# Side-chain changes in a minibinder directed at a metallophosphoesterase

The target is a metallophosphoesterase from the Bacteroidota/Chlorobiota group, possibly a single domain of the full protein. Its binding site combines helices with loops rich in aromatic residues, alongside polar and charged groups.

Target sequence: MRIAIISDIHANLEALTTALEIIEKRDITEIICLGDIVGYGANPNECMELVLRHTSSIVLGNHDEAAVNLAAAEYFNPYARIAAEWTNSILTERNKEILSRSPYLIERHDILFVHASPYQPEWWYYILSPANAQKNFHYFKQSLCFVGHSHVPAVYCEDDRTTVVSKEKRFIVNVGSIGQPRDHVPKLSFGIFDTGTWRYENIRASYDITTAANKIYDAGLPSVLAERLYEGK

Starting design, an 82-residue minibinder: DEEEEEEFDRSFVEVAEGYAEGQSDILPFDPAEVRRAIARAERRIAAAGGPGASELDRRTVRAGRELLPLVERRQRARRRRR

Predicted complex (target, then binder):
């Protein structure tokens, strides 16, 4: 079966719409969302509703948590905190309830799905290096773990430095961000995984950045949140 | 080991500087690991003398001293909510 793994949508409707159009063409049988559906972007309700039309398998991210419990935003950087407060003010009660009930992890098909890290998922640790990943292999038993949170796609092998996913070894895979790439490539990112062949593909595509950015300006959110979309930051 | 320590320091500096610039959302670090990174970098700077000190070590000390209080406050705040 073919699984699409989407993450860090950050209320970017244009990027999400483009990603789902690609997914519709790729013979996908299951979509799993690693969280941060909201935060930073201008379309939190629209992104929630669009994701829910495609899957109920949603992992909680740190911006999702903050949007429904503003105490969690207390130590966010100032731009992230402003975005979380605005998102909380505009989310419907139904969408807040759905996020509030979302789990920190999902286990399926000998795979772990988690927003940030298998090690203490609720602390939102980043996995940014092989050393970060190495620590985390001790905290799950599955052959494969998908993460997001850093917005930087990567493949980490337990045993060596290979980036080719295979069933014979254990991996942590970051699928990157649909709505806010941070690897200096201003293209959406998500993953496709085939459980039959045990093959992973990172998908990158251009999207309508101008419309997404203009909506951020129009919402009165900090302009840096719009401007950085053009740079993949 | 030394490779793991260097990778921690690089990751910490990347996130910490990104936080200051408004890109990294949070500072999700164990305060003890941050304190150890600062101490390691300070020792290497002292041993190297001024011109011999690495840029990574200087950035580790600068970012660590500035942001360690926030790292500590965040950890305490998360523990209270658990």
């Amino acid at each position: 079966m073919r699984i699409a793994i989407i993450s860090d949508i950050h209320a970017n409707l244009e990027a999400l719409t483009t990603a789902l159009e690609i997914i519709e063409k790729r013979d996908i049988t299951e979509i799993i969302c690693l969280g941060d559906i909201v935060g930073y972007g201008a379309n939190p309700n629209e992104c929630m509703e669009l994701v829910l039309r495609h899957t109920s398998s949603i992992v909680l991210g740190n911006h999702d948590e903050a949007a429904v419990n503003l105490a969690a935003a207390e130590y966010f950087n100032p731009y992230a905190r402003i975005a979380a407060e605005w998102t909380n003010s505009i989310l419907t009660e139904r969408n807040k309830e759905i996020l509030s009930r979302s789990p920190y992890l999902i286990e399926r098909h000998d795979i772990l799905f988690v927003h940030a890290s298998p090690y203490q998922p609720e602390w939102w640790y980043y996995i940014l290096s092989p050393a970060n990943a190495q620590k985390n292999f001790h905290y799950f038993k599955q052959s494969l773990c998908f993460v997001g949170h850093s917005h930087v796609p990567a493949v980490y092998c337990e045993d060596d430095r290979t980036t080719v996913v295979s069933k014979e070894k254990r991996f942590i895979v970051n699928v990157g961000s649909i709505g806010q790439p941070r690897d200096h490539v201003p293209k959406l990112s998500f993953g496709i995984f085939d459980t039959g062949t045990w093959r992973y593909e990172n998908i990158r595509a251009s999207y309508d950045i101008t419309t997404a950015a203009n909506k951020i300006y129009d919402a009165g959110l900090p302009s840096v949140l719009a401007e950085r979309l053009y740079e993949g930051k | 080991d030394e490779e793991e320590e260097e990778e921690f320091d690089r990751s910490f500096v990347e996130v910490a500087e990104g936080y200051a610039e408004g890109q990294s959302d949070i500072l999700p670090f164990d305060p003890a690991e941050v304190r150890r990174a600062i101490a390691r970098a300070e020792r290497r700077i002292a041993a190297a003398g001024g011109p011999g000190a690495s840029e990574l070590d200087r950035r580790t000390v600068r970012a660590g001293r500035e942001l360690l209080p926030l790292v500590e406050r965040r950890q305490r705040a998360r523990r209270r909510r658990r």

The binder's first helix lies against target Tyr126, Leu128 and Ala131. The following loop reaches target Tyr40, Asn62, His63 and Asn77, and the third helix meets target Tyr75 and Trp123. All structures and outcomes here are computed, and none has been confirmed by experiment. Each round changes the working design, the best binder so far, and is compared with it.

## 1. p.Pro28Ala + p.Gln75Glu

With p.Pro28Ala + p.Gln75Glu, predicted binding suffers. Binder Pro28, in the loop, rests against target Trp124, Tyr125 and Tyr126, whereas alanine keeps only the tyrosines. In the third helix, Glu75 gives up the glutamine's packing on target Trp123. Either loss of aromatic contact could be responsible, and neither change is kept.

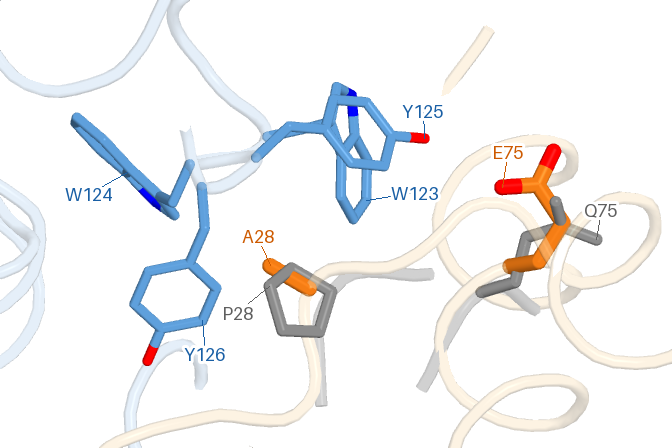
Close-up of p.Pro28Ala + p.Gln75Glu with target Trp123, Trp124, Tyr125 and Tyr126, showing old side chains in gray, new ones in orange and target residues in blue. Throughout, dashed lines are the polar contacts of just the one model drawn; only those that persist from model to model count as bonds in the text.

## 2. p.Glu7Met + p.Gly22Ala

The p.Glu7Met + p.Gly22Ala variant is predicted to bind less strongly than the working design. Met7 still touches target Ala131 from the first helix but cannot make the glutamate's hydrogen bond to its backbone. In the loop, Ala22 gains contact with target Tyr79 and loses the glycine's backbone hydrogen bond to target Asn77. The added nonpolar contact apparently does not compensate, and both changes are dropped.

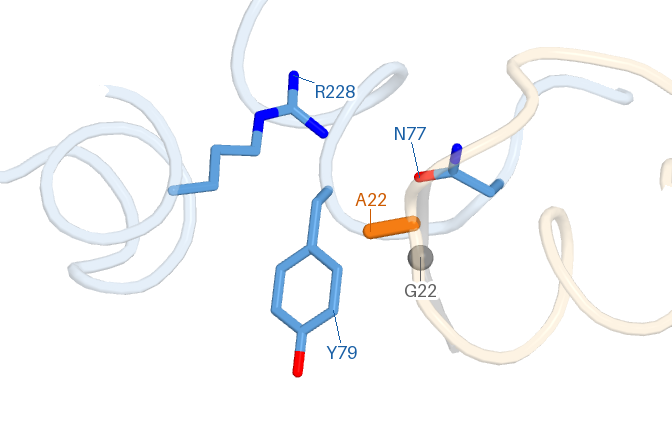
Close-up of p.Gly22Ala with target Asn77, Tyr79 and Arg228.

## 3. p.Asp25Tyr + p.Arg73Tyr

Predicted affinity falls steeply with p.Asp25Tyr + p.Arg73Tyr, and the pair is discarded. Binder Asp25 ordinarily hydrogen-bonds from the loop to target Tyr40, Asn62 and His63, while Arg73 in the third helix lies against target Tyr75. The variant cannot be placed reliably on the target, so its contacts cannot assign the loss to either change.

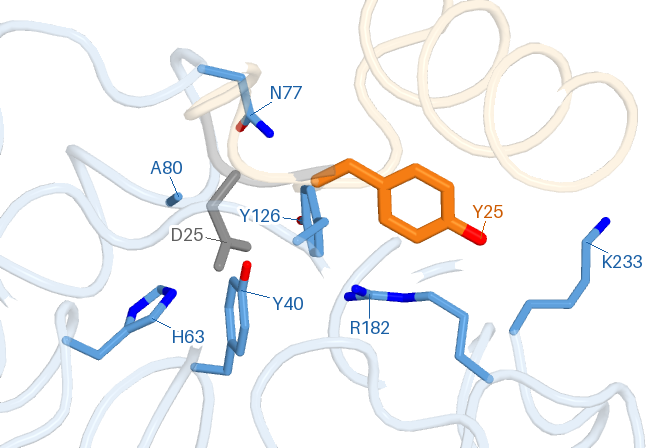
Close-up of p.Asp25Tyr with target residues including Tyr40, His63, Asn77 and Tyr126.

## 4. p.Asp30Glu

With p.Asp30Glu, the design likely ranks below the working design as a binder. Asp30, in the loop, only grazes target Tyr125, and the longer glutamate reaches it with a hydrogen bond. However, binder Arg78 loses its salt bridge to target Glu65, and binder Arg79 leaves target Trp123. The local gain may come at the third helix's expense, so Asp30 stays.

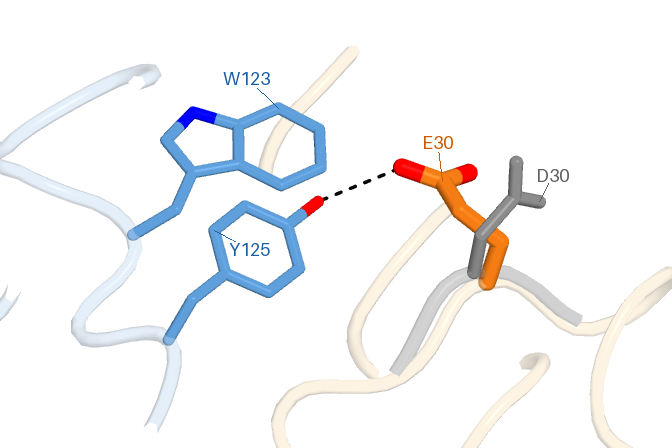
Close-up of p.Asp30Glu with target Trp123 and Tyr125.

## 5. p.Asp25His

Carrying p.Asp25His, the binder forms a far weaker predicted interaction than the working design. Again no dependable bound arrangement emerges, and this time position 25 alone has changed. A small carboxylate seems to suit the hydrogen-bond donors of target Tyr40, Asn62 and His63 better than a bulkier ring, despite the like charge of nearby target Asp36. Aspartate is retained.

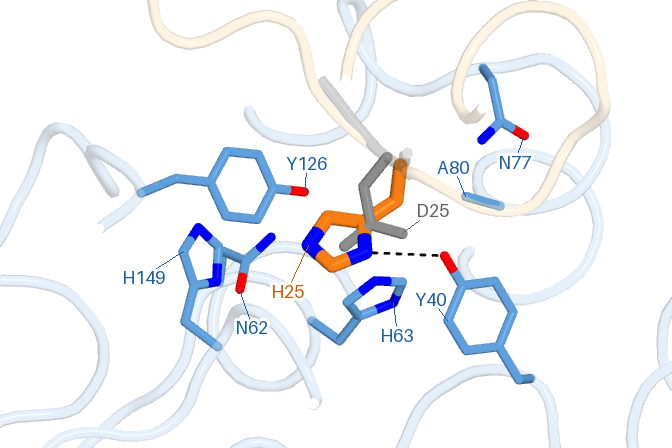
Close-up of p.Asp25His with target residues including Tyr40, Asn62, His63 and His149.

## 6. p.Arg74Lys + p.Arg82Gln

Under p.Arg74Lys + p.Arg82Gln, modelled binding worsens. Lys74 preserves the third helix's packing on target Tyr75 but lacks the arginine's hydrogen bond to the target Trp123 backbone. Terminal Gln82 largely withdraws from that tryptophan, and binder Gln75 and Arg79 lose their packing on it too. A looser hold around target Trp123 is a plausible cause, and both arginines remain.

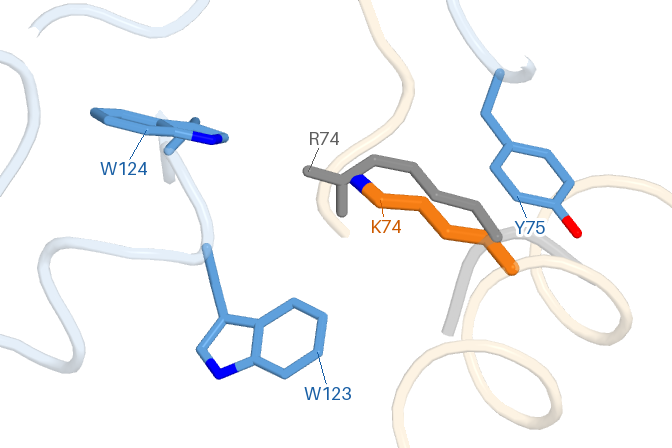
Close-up of p.Arg74Lys with target Tyr75, Trp123 and Trp124.

## 7. p.Gln23Thr + p.Arg74Tyr

The p.Gln23Thr + p.Arg74Tyr variant is expected to bind more strongly than the working design. In the loop, Thr23 keeps the backbone hydrogen bond to target Arg182 but lets go of target Lys233. Tyr74, like arginine, packs on target Tyr75 and hydrogen-bonds to the target Trp123 backbone. Binder Arg73 and Arg81 gain salt bridges to target Glu74 and Glu65 respectively, and binder Ile26 reaches target Tyr126. These neighbouring gains may explain the result, though neither change can take sole credit. Both are carried forward.

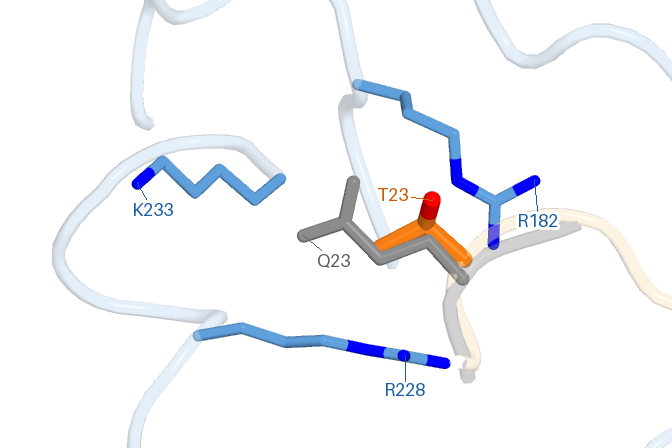
Close-up of p.Gln23Thr with target Arg182, Arg228 and Lys233.

## 8. p.Tyr74Met

Computed affinity declines with p.Tyr74Met. Methionine still packs on target Tyr75 but has no donor for the target Trp123 backbone, and the salt bridge from binder Arg73 to target Glu74 also disappears. Since lysine missed the same hydrogen bond, packing alone appears insufficient here. Tyr74 stays.

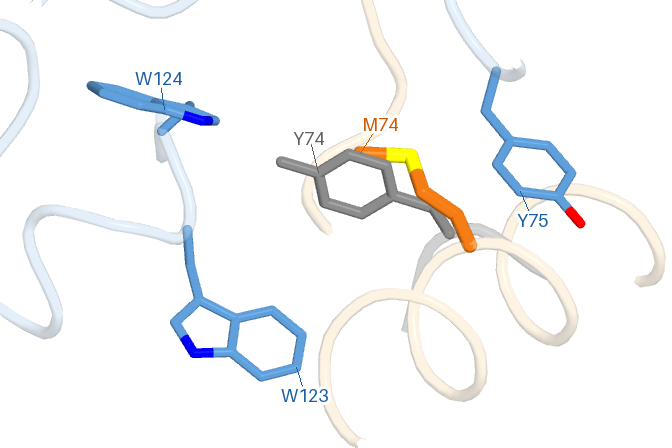
Close-up of p.Tyr74Met with target Tyr75, Trp123 and Trp124.

## 9. p.Pro28Leu + p.Phe29Val

With p.Pro28Leu + p.Phe29Val, the binder likely ranks far below the working design. Leu28 packs only on target Trp124, though it adds a backbone hydrogen bond to target Tyr126; position 29 remains peripheral. Further along the loop, binder Gly22 and Asp25 lose hydrogen bonds to target Asn77 and Asn62 respectively. This suggests a displaced loop, perhaps for want of proline's rigidity, and the pair is rejected.

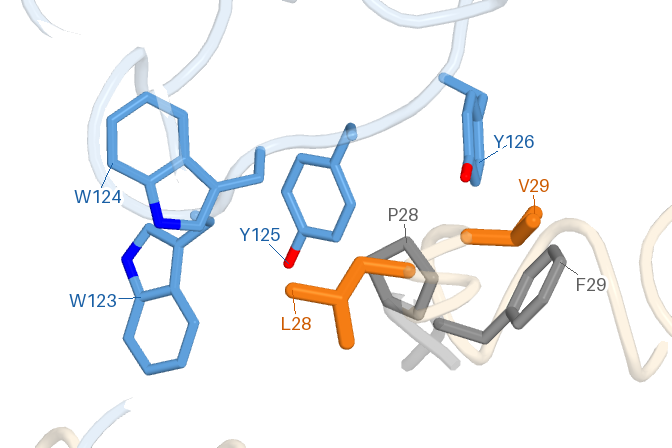
Close-up of p.Pro28Leu + p.Phe29Val with target Trp123, Trp124, Tyr125 and Tyr126.

## 10. p.Glu3Gln + p.Pro28Asp

Carrying p.Glu3Gln + p.Pro28Asp, the binder makes a much weaker modelled interaction than the working design. Position 3, in the first helix, only brushes target Arg161 with either side chain. Asp28 abandons proline's aromatic packing, and binder Gly22 again loses its bond to target Asn77. A carboxylate is probably a poor match for these ring faces, although its effect is not isolated. Neither change is kept.

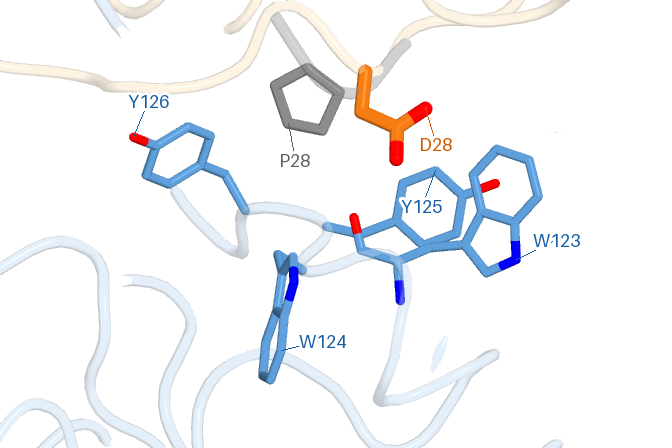
Close-up of p.Pro28Asp with target Trp123, Trp124, Tyr125 and Tyr126.

## 11. p.Ser24Met + p.Ile26Val

With p.Ser24Met + p.Ile26Val, predicted binding improves. Met24 preserves serine's backbone hydrogen bond to target Asn77 and extends from the loop onto target Tyr126 and Leu128. The smaller Val26 keeps target Phe76 but relinquishes target Trp124 and Tyr126. Methionine's flexible, nonpolar chain may cover this hydrophobic patch more effectively, and the pair joins the working design.

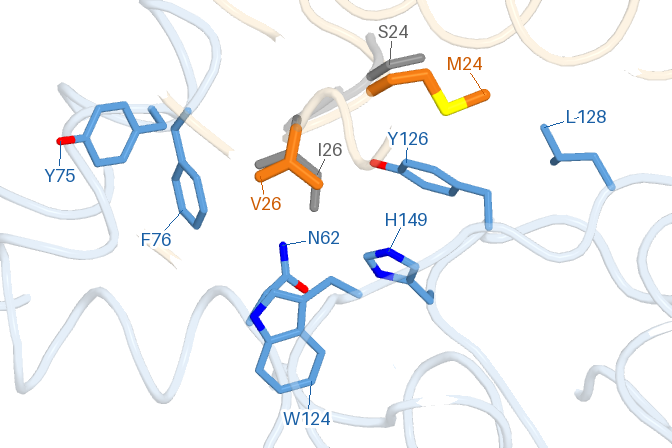
Close-up of p.Ser24Met + p.Ile26Val with target residues including Phe76, Trp124, Tyr126 and Leu128.

## 12. p.Met24Ser + p.Tyr74Arg

The p.Met24Ser + p.Tyr74Arg variant is computed to bind less strongly than the working design. Ser24 touches target Tyr126 but falls short of target Leu128. Arg74 makes the same contacts as tyrosine, yet binder Arg81 loses its salt bridge to target Glu65. Either reversion could account for the decline, so Met24 and Tyr74 both remain.

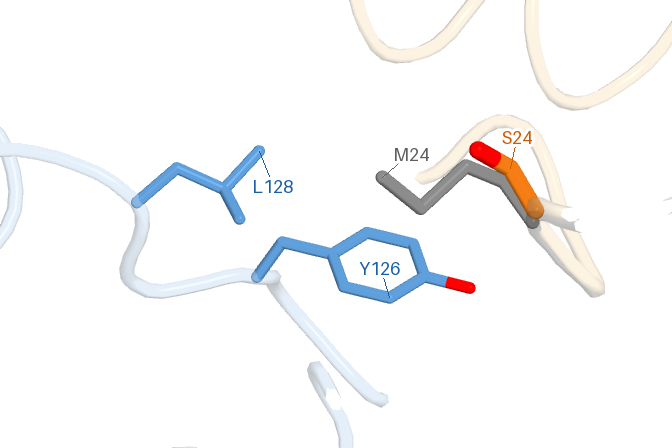
Close-up of p.Met24Ser with target Tyr126 and Leu128.

## 13. p.Asp25Leu + p.Tyr74Met

Expected affinity drops sharply with p.Asp25Leu + p.Tyr74Met. Leu25 retains the backbone hydrogen bonds and packs on target Asn62, His63 and Phe76, but aspartate's side-chain hydrogen bonds are gone. Met74 again misses the target Trp123 backbone. Because that change alone cost less in an earlier design, the extra loss probably comes from placing leucine among polar groups. Both changes are discarded.

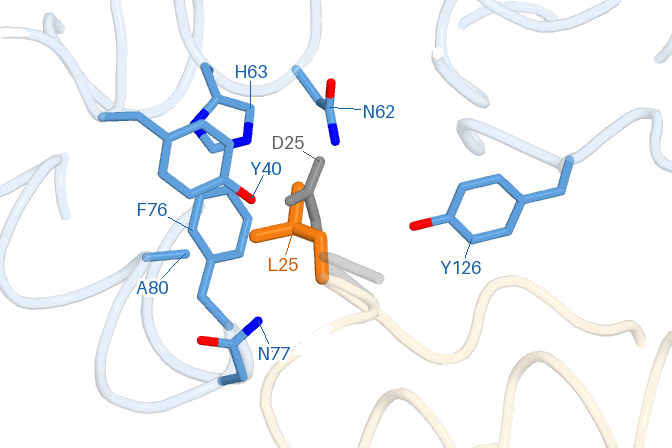
Close-up of p.Asp25Leu with target residues including Tyr40, Asn62, His63 and Phe76.

## 14. p.Thr23Gln + p.Arg81Ala

With p.Thr23Gln + p.Arg81Ala, the binder likely ranks alongside the working design. Gln23 keeps the backbone hydrogen bond to target Arg182 without threonine's packing on it. Ala81, at the end of the third helix, forfeits the salt bridge to target Glu65. That bridge seems dispensable here, perhaps because binder Arg78 also pairs with this glutamate. The working design is unchanged.

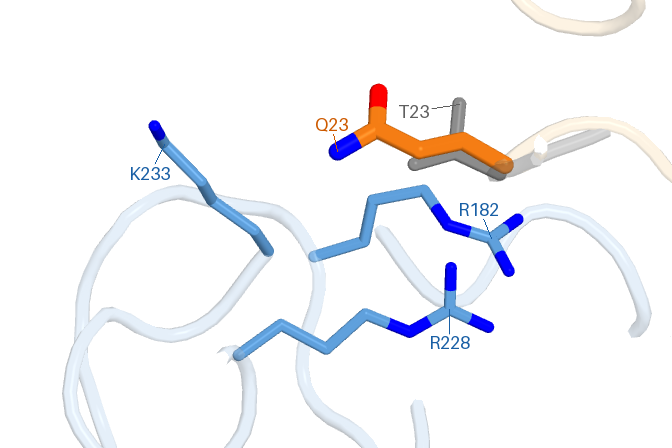
Close-up of p.Thr23Gln with target Arg182, Arg228 and Lys233.

## 15. p.Glu7Ile + p.Thr23Gln

Carrying p.Glu7Ile + p.Thr23Gln, the binder forms a predicted interaction that roughly matches the working design's. Ile7 rests on target Ala131 as the glutamate does, and Gln23 again holds target Arg182 through its backbone. In this design, position 7 appears to need no charge. Neither change is adopted.

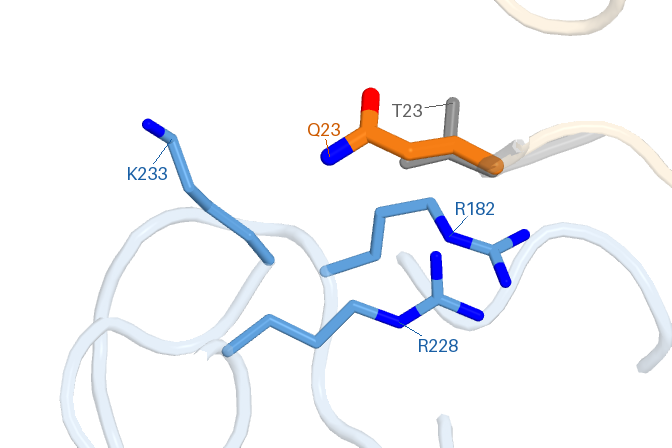
Close-up of p.Thr23Gln with target Arg182, Arg228 and Lys233.

## 16. p.Thr23Arg

Under p.Thr23Arg, modelled binding is essentially unaffected. Arginine loses threonine's packing on target Arg182 but keeps the backbone hydrogen bond. The similar results for three side chains suggest that this position works chiefly through its main chain, which hints that Tyr74 supplied the gain in round 7. Thr23 stays.

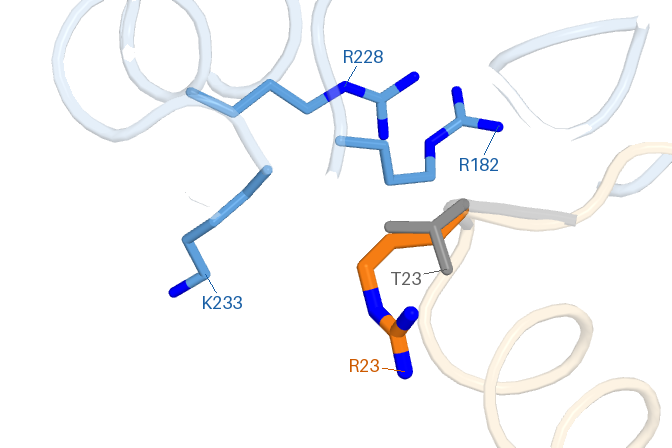
Close-up of p.Thr23Arg with target Arg182, Arg228 and Lys233.

## 17. p.Ser11His

The p.Ser11His variant is predicted to bind more strongly than the working design. Ser11, in the first helix, scarcely reaches target Asn132. Histidine hydrogen-bonds to that residue and packs against it, as well as against target Tyr126 and Leu128. A polar ring plausibly suits this boundary between a hydrophobic patch and an amide, and the change is kept.

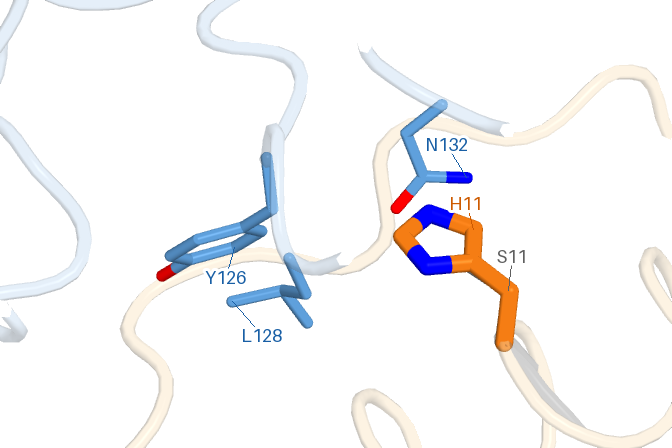
Close-up of p.Ser11His with target Tyr126, Leu128 and Asn132.

## The resulting design and what the target favors

The best design carries p.Ser11His + p.Gln23Thr + p.Ser24Met + p.Ile26Val + p.Arg74Tyr. Its interface is modelled with confidence, and its predicted binding is far better than that of the starting design.

Final sequence: DEEEEEEFDRHFVEVAEGYAEGTMDVLPFDPAEVRRAIARAERRIAAAGGPGASELDRRTVRAGRELLPLVERYQRARRRRR

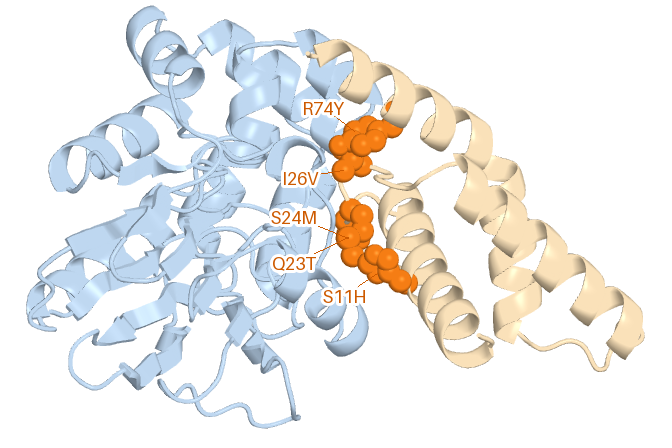
The whole final complex, with the target in pale blue, the binder in pale orange and the side chains that differ from the start as orange spheres.

The predictions favor a binder anchored by its loop, with Asp25 hydrogen-bonded to target Tyr40, Asn62 and His63, and Pro28 against target Trp124, Tyr125 and Tyr126. Every variant replacing either residue fares worse, as does the one replacing Gly22, although most carry a second change.

Around this anchor, the models favor covering target Tyr126 and Leu128 with a polar ring at binder position 11 and a long nonpolar side chain at 24, paired with valine at 26. Position 74 appears to need a side chain that reaches the target Trp123 backbone with a hydrogen bond, tyrosine being the preferred choice. Binder positions 7, 23 and 81 look more tolerant.

The predictions argue against rings or hydrophobic side chains at binder position 25, against replacing Pro28, and against new contacts that come at the cost of the loop's bonds to target Asn77 or the third helix's hold on target Trp123.